The target is a tRNA-binding protein.

Target sequence: MDLRTGIILEVEEFSEMRKPSYKIHVDFGPVIGKLWSSAQITNYSRAQLIGRTVVGAVNLGDKTLPTGFVSQFLVLGSLDPDGTVRLLELPEGVLPGSMVA

Starting minibinder: GEEEEEEYDPQERRLALFLLRAALRRARQEGGEEARKKIKAFKKMIRLAKKGKMRRMKRAERAFAARFGDRVAFAVNAYS

The predicted pose of the binder on its target:
Amino acid sequence: MDLRTGIILEVEEFSEMRKPSYKIHVDFGPVIGKLWSSAQITNYSRAQLIGRTVVGAVNLGDKTLPTGFVSQFLVLGSLDPDGTVRLLELPEGVLPGSMVA
Amino acid sequence: GEEEEEEYDPQERRLALFLLRAALRRARQEGGEEARKKIKAFKKMIRLAKKGKMRRMKRAERAFAARFGDRVAFAVNAYS
């Protein structure tokens, strides 16, 4: 399992999905590169997401969705008791592509 | 026996098992009454994830959060 930090560069609406979702373009640093995925995180605004550090699993392979979109990583979060999605919060200054142990 | 799969993504299942097993190891290191209660909850979630019952596993995780005021990380990807 390869968990890495990455910085969200771009956020796009994902209108083809049945549930409200975003496509996210994440920079995992110079070794791993920039990868795309999608997540049910529309409880965040675009302003809250762009520049945010997230944790992704980057070694599980690509998944092509029925829409034709290719998901290249799994993004980590948690659920509150009411089902609200929460992305992990990372300390300031964490570099993209850092290993999470 | 053959198990009926509800809905699952094999990648999500692999990540969930990895994170739950790490949480279980931490709870075993902590010890005590609260840790023993958490261990039972993590074992349930692991059993559900092994069977591919990911919606039931997530429901158990929400109940865990309500009961203990703590959370387990997992994938929050949009796939449908």

All structures and effects on binding described here are computed, not measured.

We begin with E61->F in the binder's third helix, where the glutamate only grazes target L79. The variant's predicted affinity is about the same as that of the starting design. The phenylalanine settles against L79, and the backbone of binder V72 picks up a hydrogen bond to target S78, but these contacts apparently add little. The starting design remains the incumbent.

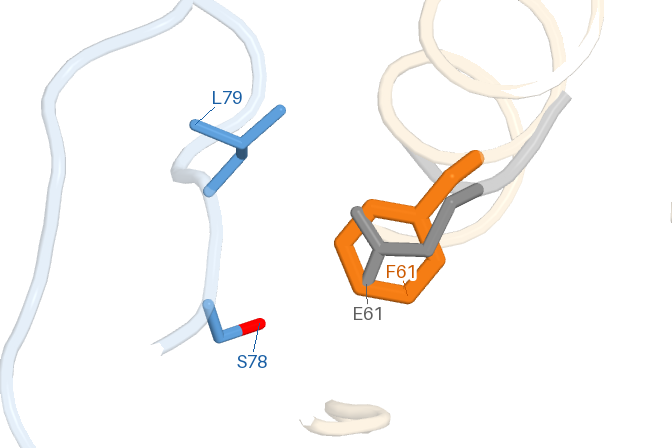
E61->F beside target S78 and L79, with the old side chain in gray, the new one in orange and target residues in blue. Each close-up shows one of several predicted models, with close polar atoms joined by dashes; the description keeps to bonds found in a majority of the models.

The next step pairs A65->P in helix 3 with A73->S in the binder's C-terminal loop. A65 rests on target P81, while A73 brushes target G77 and L88. Set against the incumbent, the variant is predicted to bind far worse, and it is dropped. It cannot be placed reliably on the target. Proline lacks an amide hydrogen and may disrupt the helix, while serine brings a hydroxyl near a leucine, but the two effects cannot be separated.

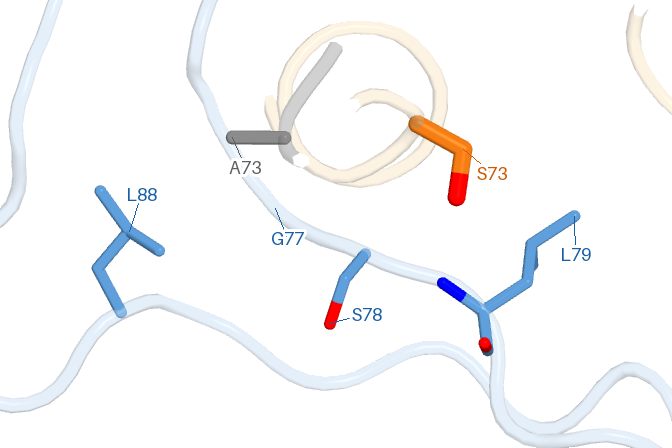
A73->S near target G77, S78, L79 and L88, with the variant superposed on the earlier design's pose.

F74->S changes a loop residue whose ring lies against target S78 and L79 and whose backbone hydrogen-bonds to that of target G77. The modelled interaction is greatly strengthened, and this variant becomes the incumbent. Serine keeps the backbone bond and gives up the ring's packing. Elsewhere, binder E12 now meets target L74, and binder R71 and Y79 form hydrogen bonds to target S78 and S71, respectively. My reading is that the bulky ring hinders the loop's fit along the target strand, and a small side chain lets it settle.

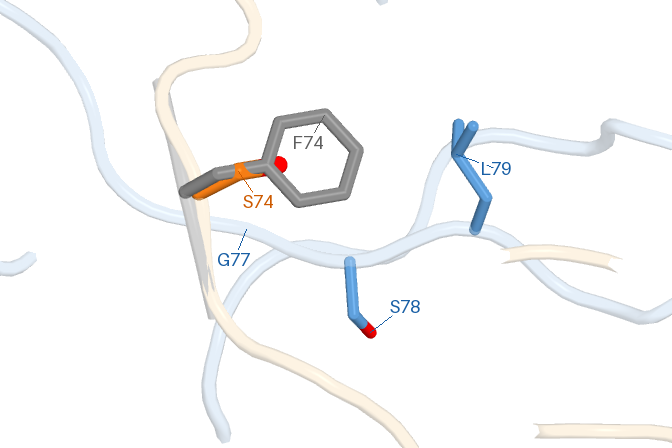
F74->S alongside target G77, S78 and L79.

On that background come K58->A and N77->H. K58, in helix 3, leans on target L79. N77, in the loop, touches target L74 and hydrogen-bonds to target S37 and the backbone of S38, F73 and V75. With these mutations, the predicted association deteriorates sharply, and neither is kept. No dependable bound structure emerges. I suspect that histidine cannot reproduce the asparagine's hydrogen-bond geometry, though shortening the lysine could also contribute.

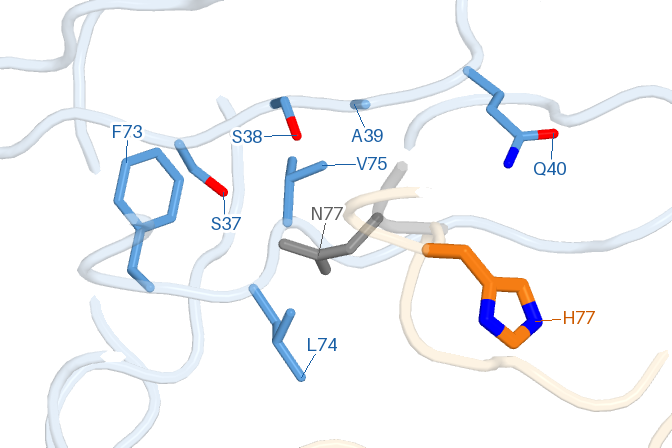
N77->H among target residues S37 to Q40 and F73 to V75.

A65->F puts a large ring in place of the helix 3 methyl group that sits on target P81. The computed affinity is lower than the incumbent's, so alanine stays. The ring reaches target D80 as well as P81, but binder E12 leaves target L74, and binder V76 and N77 lose their hydrogen bonds to the backbone of target Q40 and S38. Extra bulk here probably shifts the binder enough to disturb distant contacts.

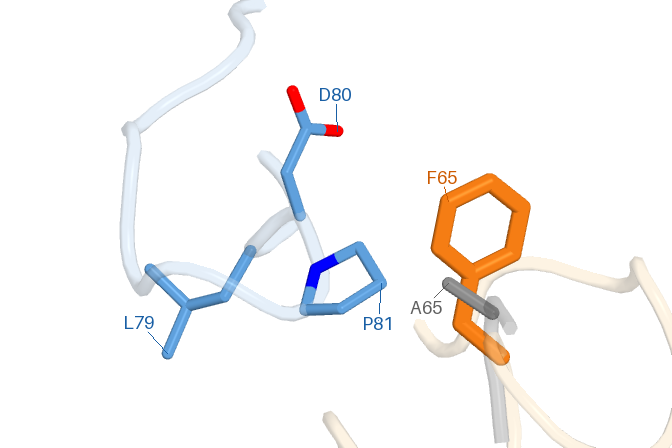
A65->F next to target L79, D80 and P81.

R62->E reverses a charge in the same helix. The arginine lies across target L79, P81, D82 and G83, donating hydrogen bonds to the backbone of P81 and D82. Predicted binding is inferior to the incumbent's, and the mutation is discarded. Glutamate retains much of the packing but loses those bonds and the contact with D82, while the bond from binder R71 to target S78 also goes. A carboxylate cannot donate to backbone carbonyls, and it is probably unwelcome near the target's acidic D80 and D82.

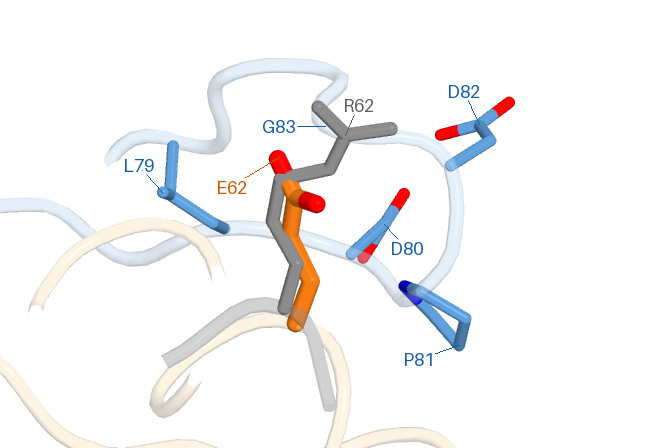
R62->E with the target segment from L79 to G83.

N77->T alters only the loop asparagine, which touches target L74 and bridges target S37 and the backbone of S38, F73 and V75. In the model the interaction is severely weakened, so asparagine is retained. Threonine still touches L74 and bonds to V75, but the rest of the network disappears. Binder A78 gains contact with target Q40, while binder E12, R71 and Y79 lose what they gained with F74->S. The branched threonine likely lacks the reach of an amide, as well as its separate donor and acceptor groups.

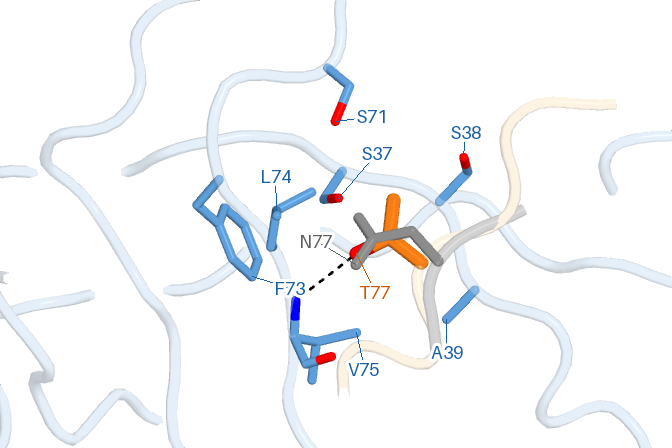
N77->T surrounded by target S37, S38, F73, L74 and V75.

Near the binder's C terminus, Y79->S removes a ring that contacts target K63, L65, S71 and L74 and whose hydroxyl bonds to S71. The predicted association holds at about the same level, and the incumbent is unchanged. Serine merely skims target M17 and Q40, and hydrogen bonds from binder R71 to target S78 and from the binder's A78 backbone to the target's S38 side chain are lost. The contacts do not explain this tolerance, but they do show that a well-packed residue can be dispensable.

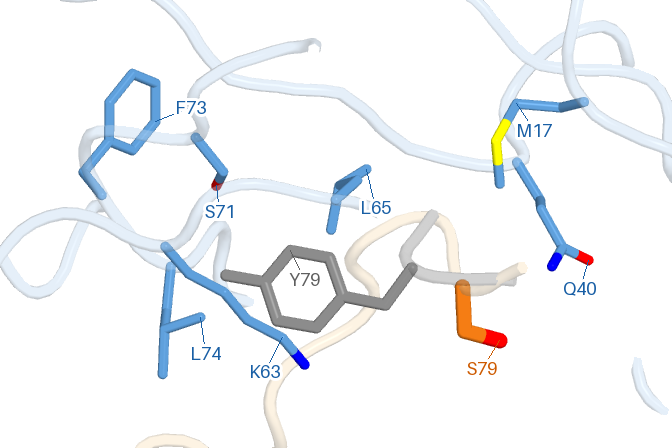
Y79->S with target M17, Q40, K63, L65, S71 and L74.

E6->D shortens an acidic side chain in the binder's N-terminal loop that has no persistent contact with the target. Affinity is predicted to be lower than the incumbent's, and glutamate stays. Aspartate makes no lasting contact either, although binder E12 comes off target L74 and binder R71 loses its bond to target S78. The effect is presumably indirect, with no evident mechanism.

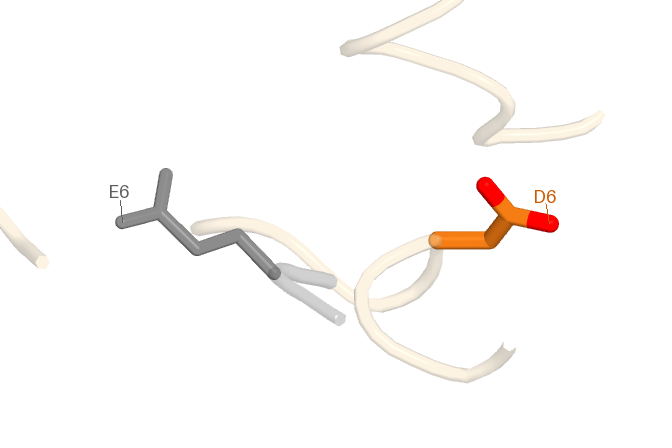
E6->D, with the old binder superposed on the new pose and no target residue near enough to show.

A73->I enlarges the loop alanine that lightly touches target G77 and L88. Compared with the incumbent, the variant shows superior computed binding, and it takes over, carrying S74 with it. Isoleucine nestles against target L76 and L88. Binder L15 gives up its own contact with L76, and binder V76 and N77 lose their bonds to the backbone of target Q40 and S38. Covering the leucines with an aliphatic side chain seems to outweigh those losses.

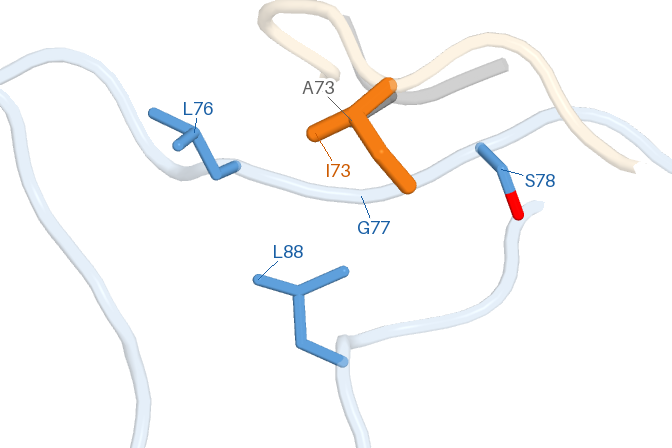
A73->I beside target L76, G77, S78 and L88.

The following step combines I39->V in helix 2 with M57->A in helix 3, where neither original residue steadily contacts the target. The predicted interaction is strengthened, and both mutations join the incumbent. The new residues also stay clear of the target, and the only contact change is that binder A75 eases off target L74. Smaller side chains might adjust how the helices sit together, but the interface offers no explanation, and neither mutation can be credited alone.

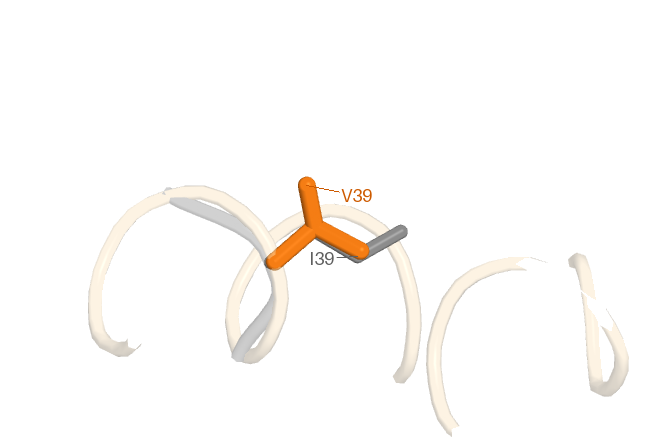
I39->V in the binder, with no target residue close enough to draw.

In helix 1, F18->M replaces a ring that rests on target M1. With this mutation the modelled association is essentially unchanged, so the incumbent keeps phenylalanine. Methionine covers M1 too, while binder R14 and Y79 lose contact with target L60 and L74, respectively. Either hydrophobic side chain appears adequate here.

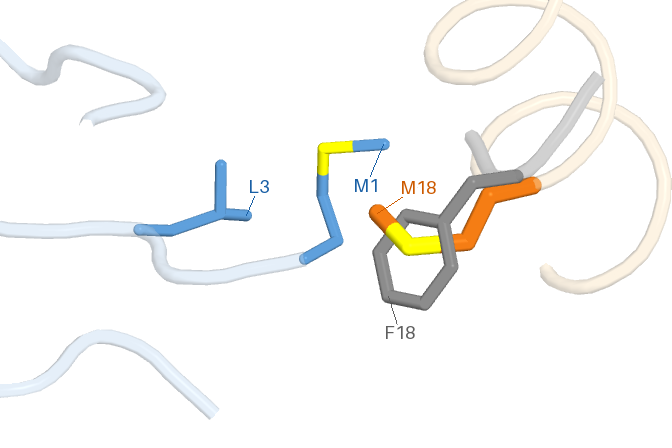
F18->M near target M1 and L3.

A75->E introduces a charge at a loop position that only glances off target L74 and V75. The expected affinity falls far below the incumbent's, and the variant is set aside. Glutamate touches the same residues just as lightly, and binder N77 even regains its bond to the backbone of target S38, so the contacts do not account for the drop. One possibility is the cost of partly desolvating a carboxylate beside nonpolar residues, with no partner for its charge.

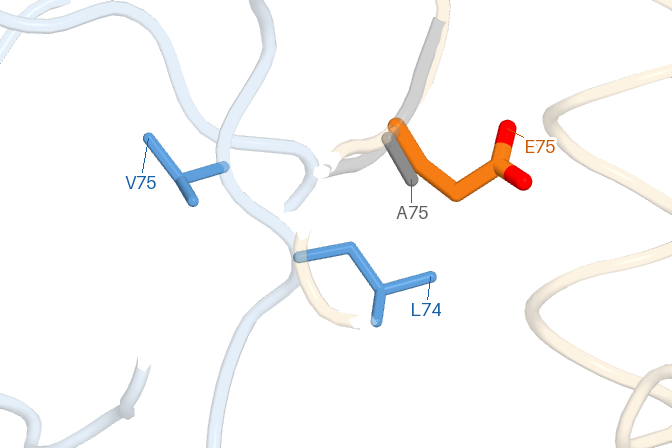
A75->E next to target L74 and V75.

K58->W exchanges the helix 3 lysine lying against target L79 for a large aromatic residue. Its computed binding is far inferior to the incumbent's, and lysine stays. Tryptophan still contacts L79, but the loop rearranges. Binder A78 loses its packing on target S38 and its bond to that side chain, and touches target Q40 instead. Binder A75 and N77 regain contacts with target L74 and S38. The rigid indole may displace the binder, and losing a positive charge near the target's acidic residues may also matter.

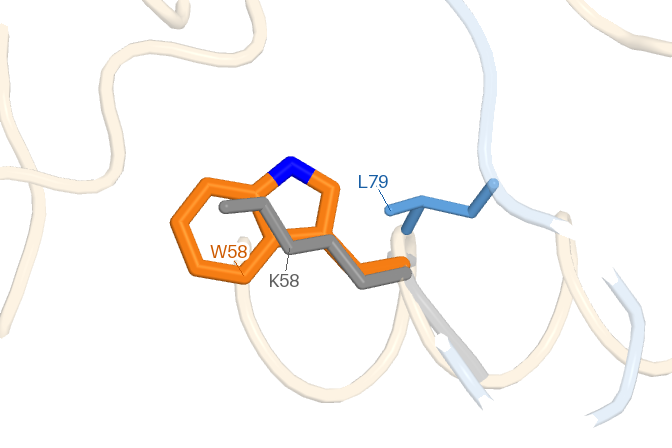
K58->W beside target L79.

E61->F now returns together with A78->L. Binder E61 grazes target L79, whereas binder A78 fits against target S38 and A39, its backbone bonding to both the backbone and side chain of S38. The predicted interaction is much weakened, and the pair is rejected. Neither new residue holds a contact with the target. Binder L15, I73 and A75 gain some packing, but binder N77 loses its bond to target S37, and binder R62 and V76 part from target G83 and G77. Since E61->F is about neutral on the starting design, the likelier cause is a leucine too large for the alanine's site, though the backgrounds differ.

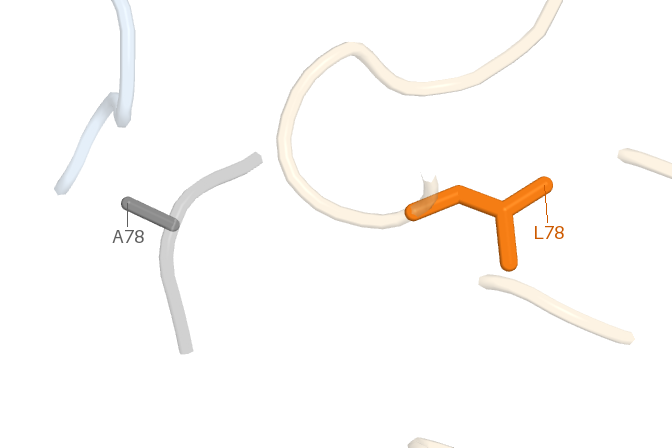
A78->L, with the old binder overlaid on the new pose and no target residue within drawing range.

V76->A and Y79->F both trim the C-terminal loop. The valine pairs with the backbone of target V75 and packs against target V75, G77 and V85, while the tyrosine contacts target K63, L65 and L74. The modelled association deteriorates greatly, and the incumbent stands. Phenylalanine preserves the tyrosine's contacts. Alanine keeps the backbone pairing and adds another with target Q40, and binder N77 recovers its bond to target S38, but the valine's packing is gone. Given the earlier tolerance of Y79->S, that lost hydrophobic contact is the more probable cause, although it is not tested alone.

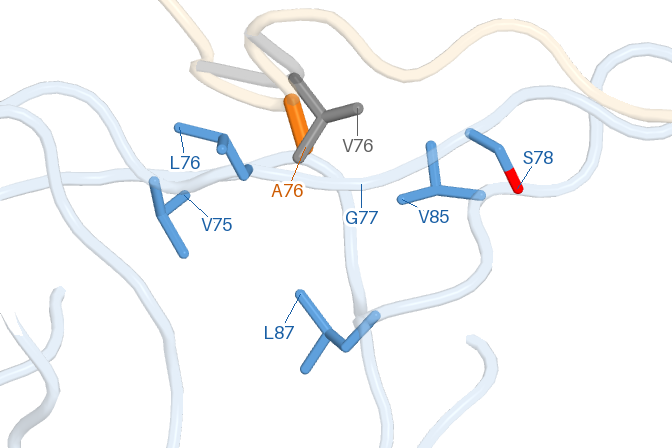
V76->A among target V75, L76, G77, S78, V85 and L87.

The best design overall carries I39->V, M57->A, A73->I and F74->S. It is predicted to bind far better than the starting design, with a confidently modelled interface.

Final sequence: GEEEEEEYDPQERRLALFLLRAALRRARQEGGEEARKKVKAFKKMIRLAKKGKMRRAKRAERAFAARFGDRVISAVNAYS

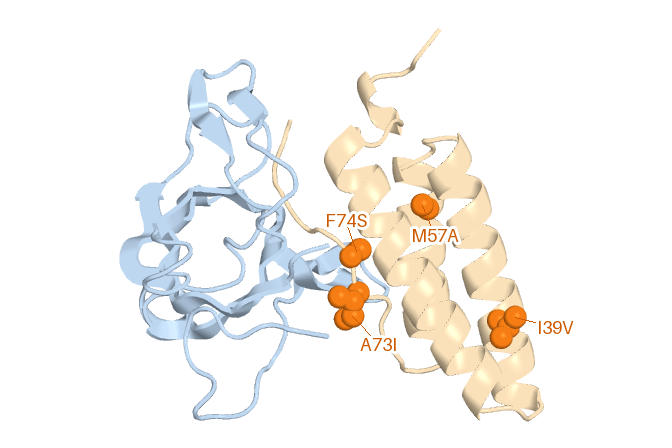
The whole final complex, with the target in pale blue, the binder in pale orange and side chains that differ from the start as orange spheres.

The predictions favor a binder whose C-terminal loop lies closely along the target's strands, with backbone hydrogen bonds to target G77, V75 and S38. In that loop they prefer isoleucine at 73 against target L76 and L88, a small serine at 74, and asparagine at 77 to link target S37 with the F73 and V75 backbone. Valine at 76 and alanine at 78 also look important, though that evidence comes from paired mutations. Helix 3 does best with lysine at 58, arginine at 62 and alanine at 65, facing target L79 to G83. Helix 1 supplies hydrophobic cover for target M1, with either phenylalanine or methionine at 18, and binder positions 61 and 79 tolerate the single changes tried. The models argue against acidic residues at 62 and 75, large aromatics at 58, 65 and 74, and probably proline at 65 or extra bulk at 78.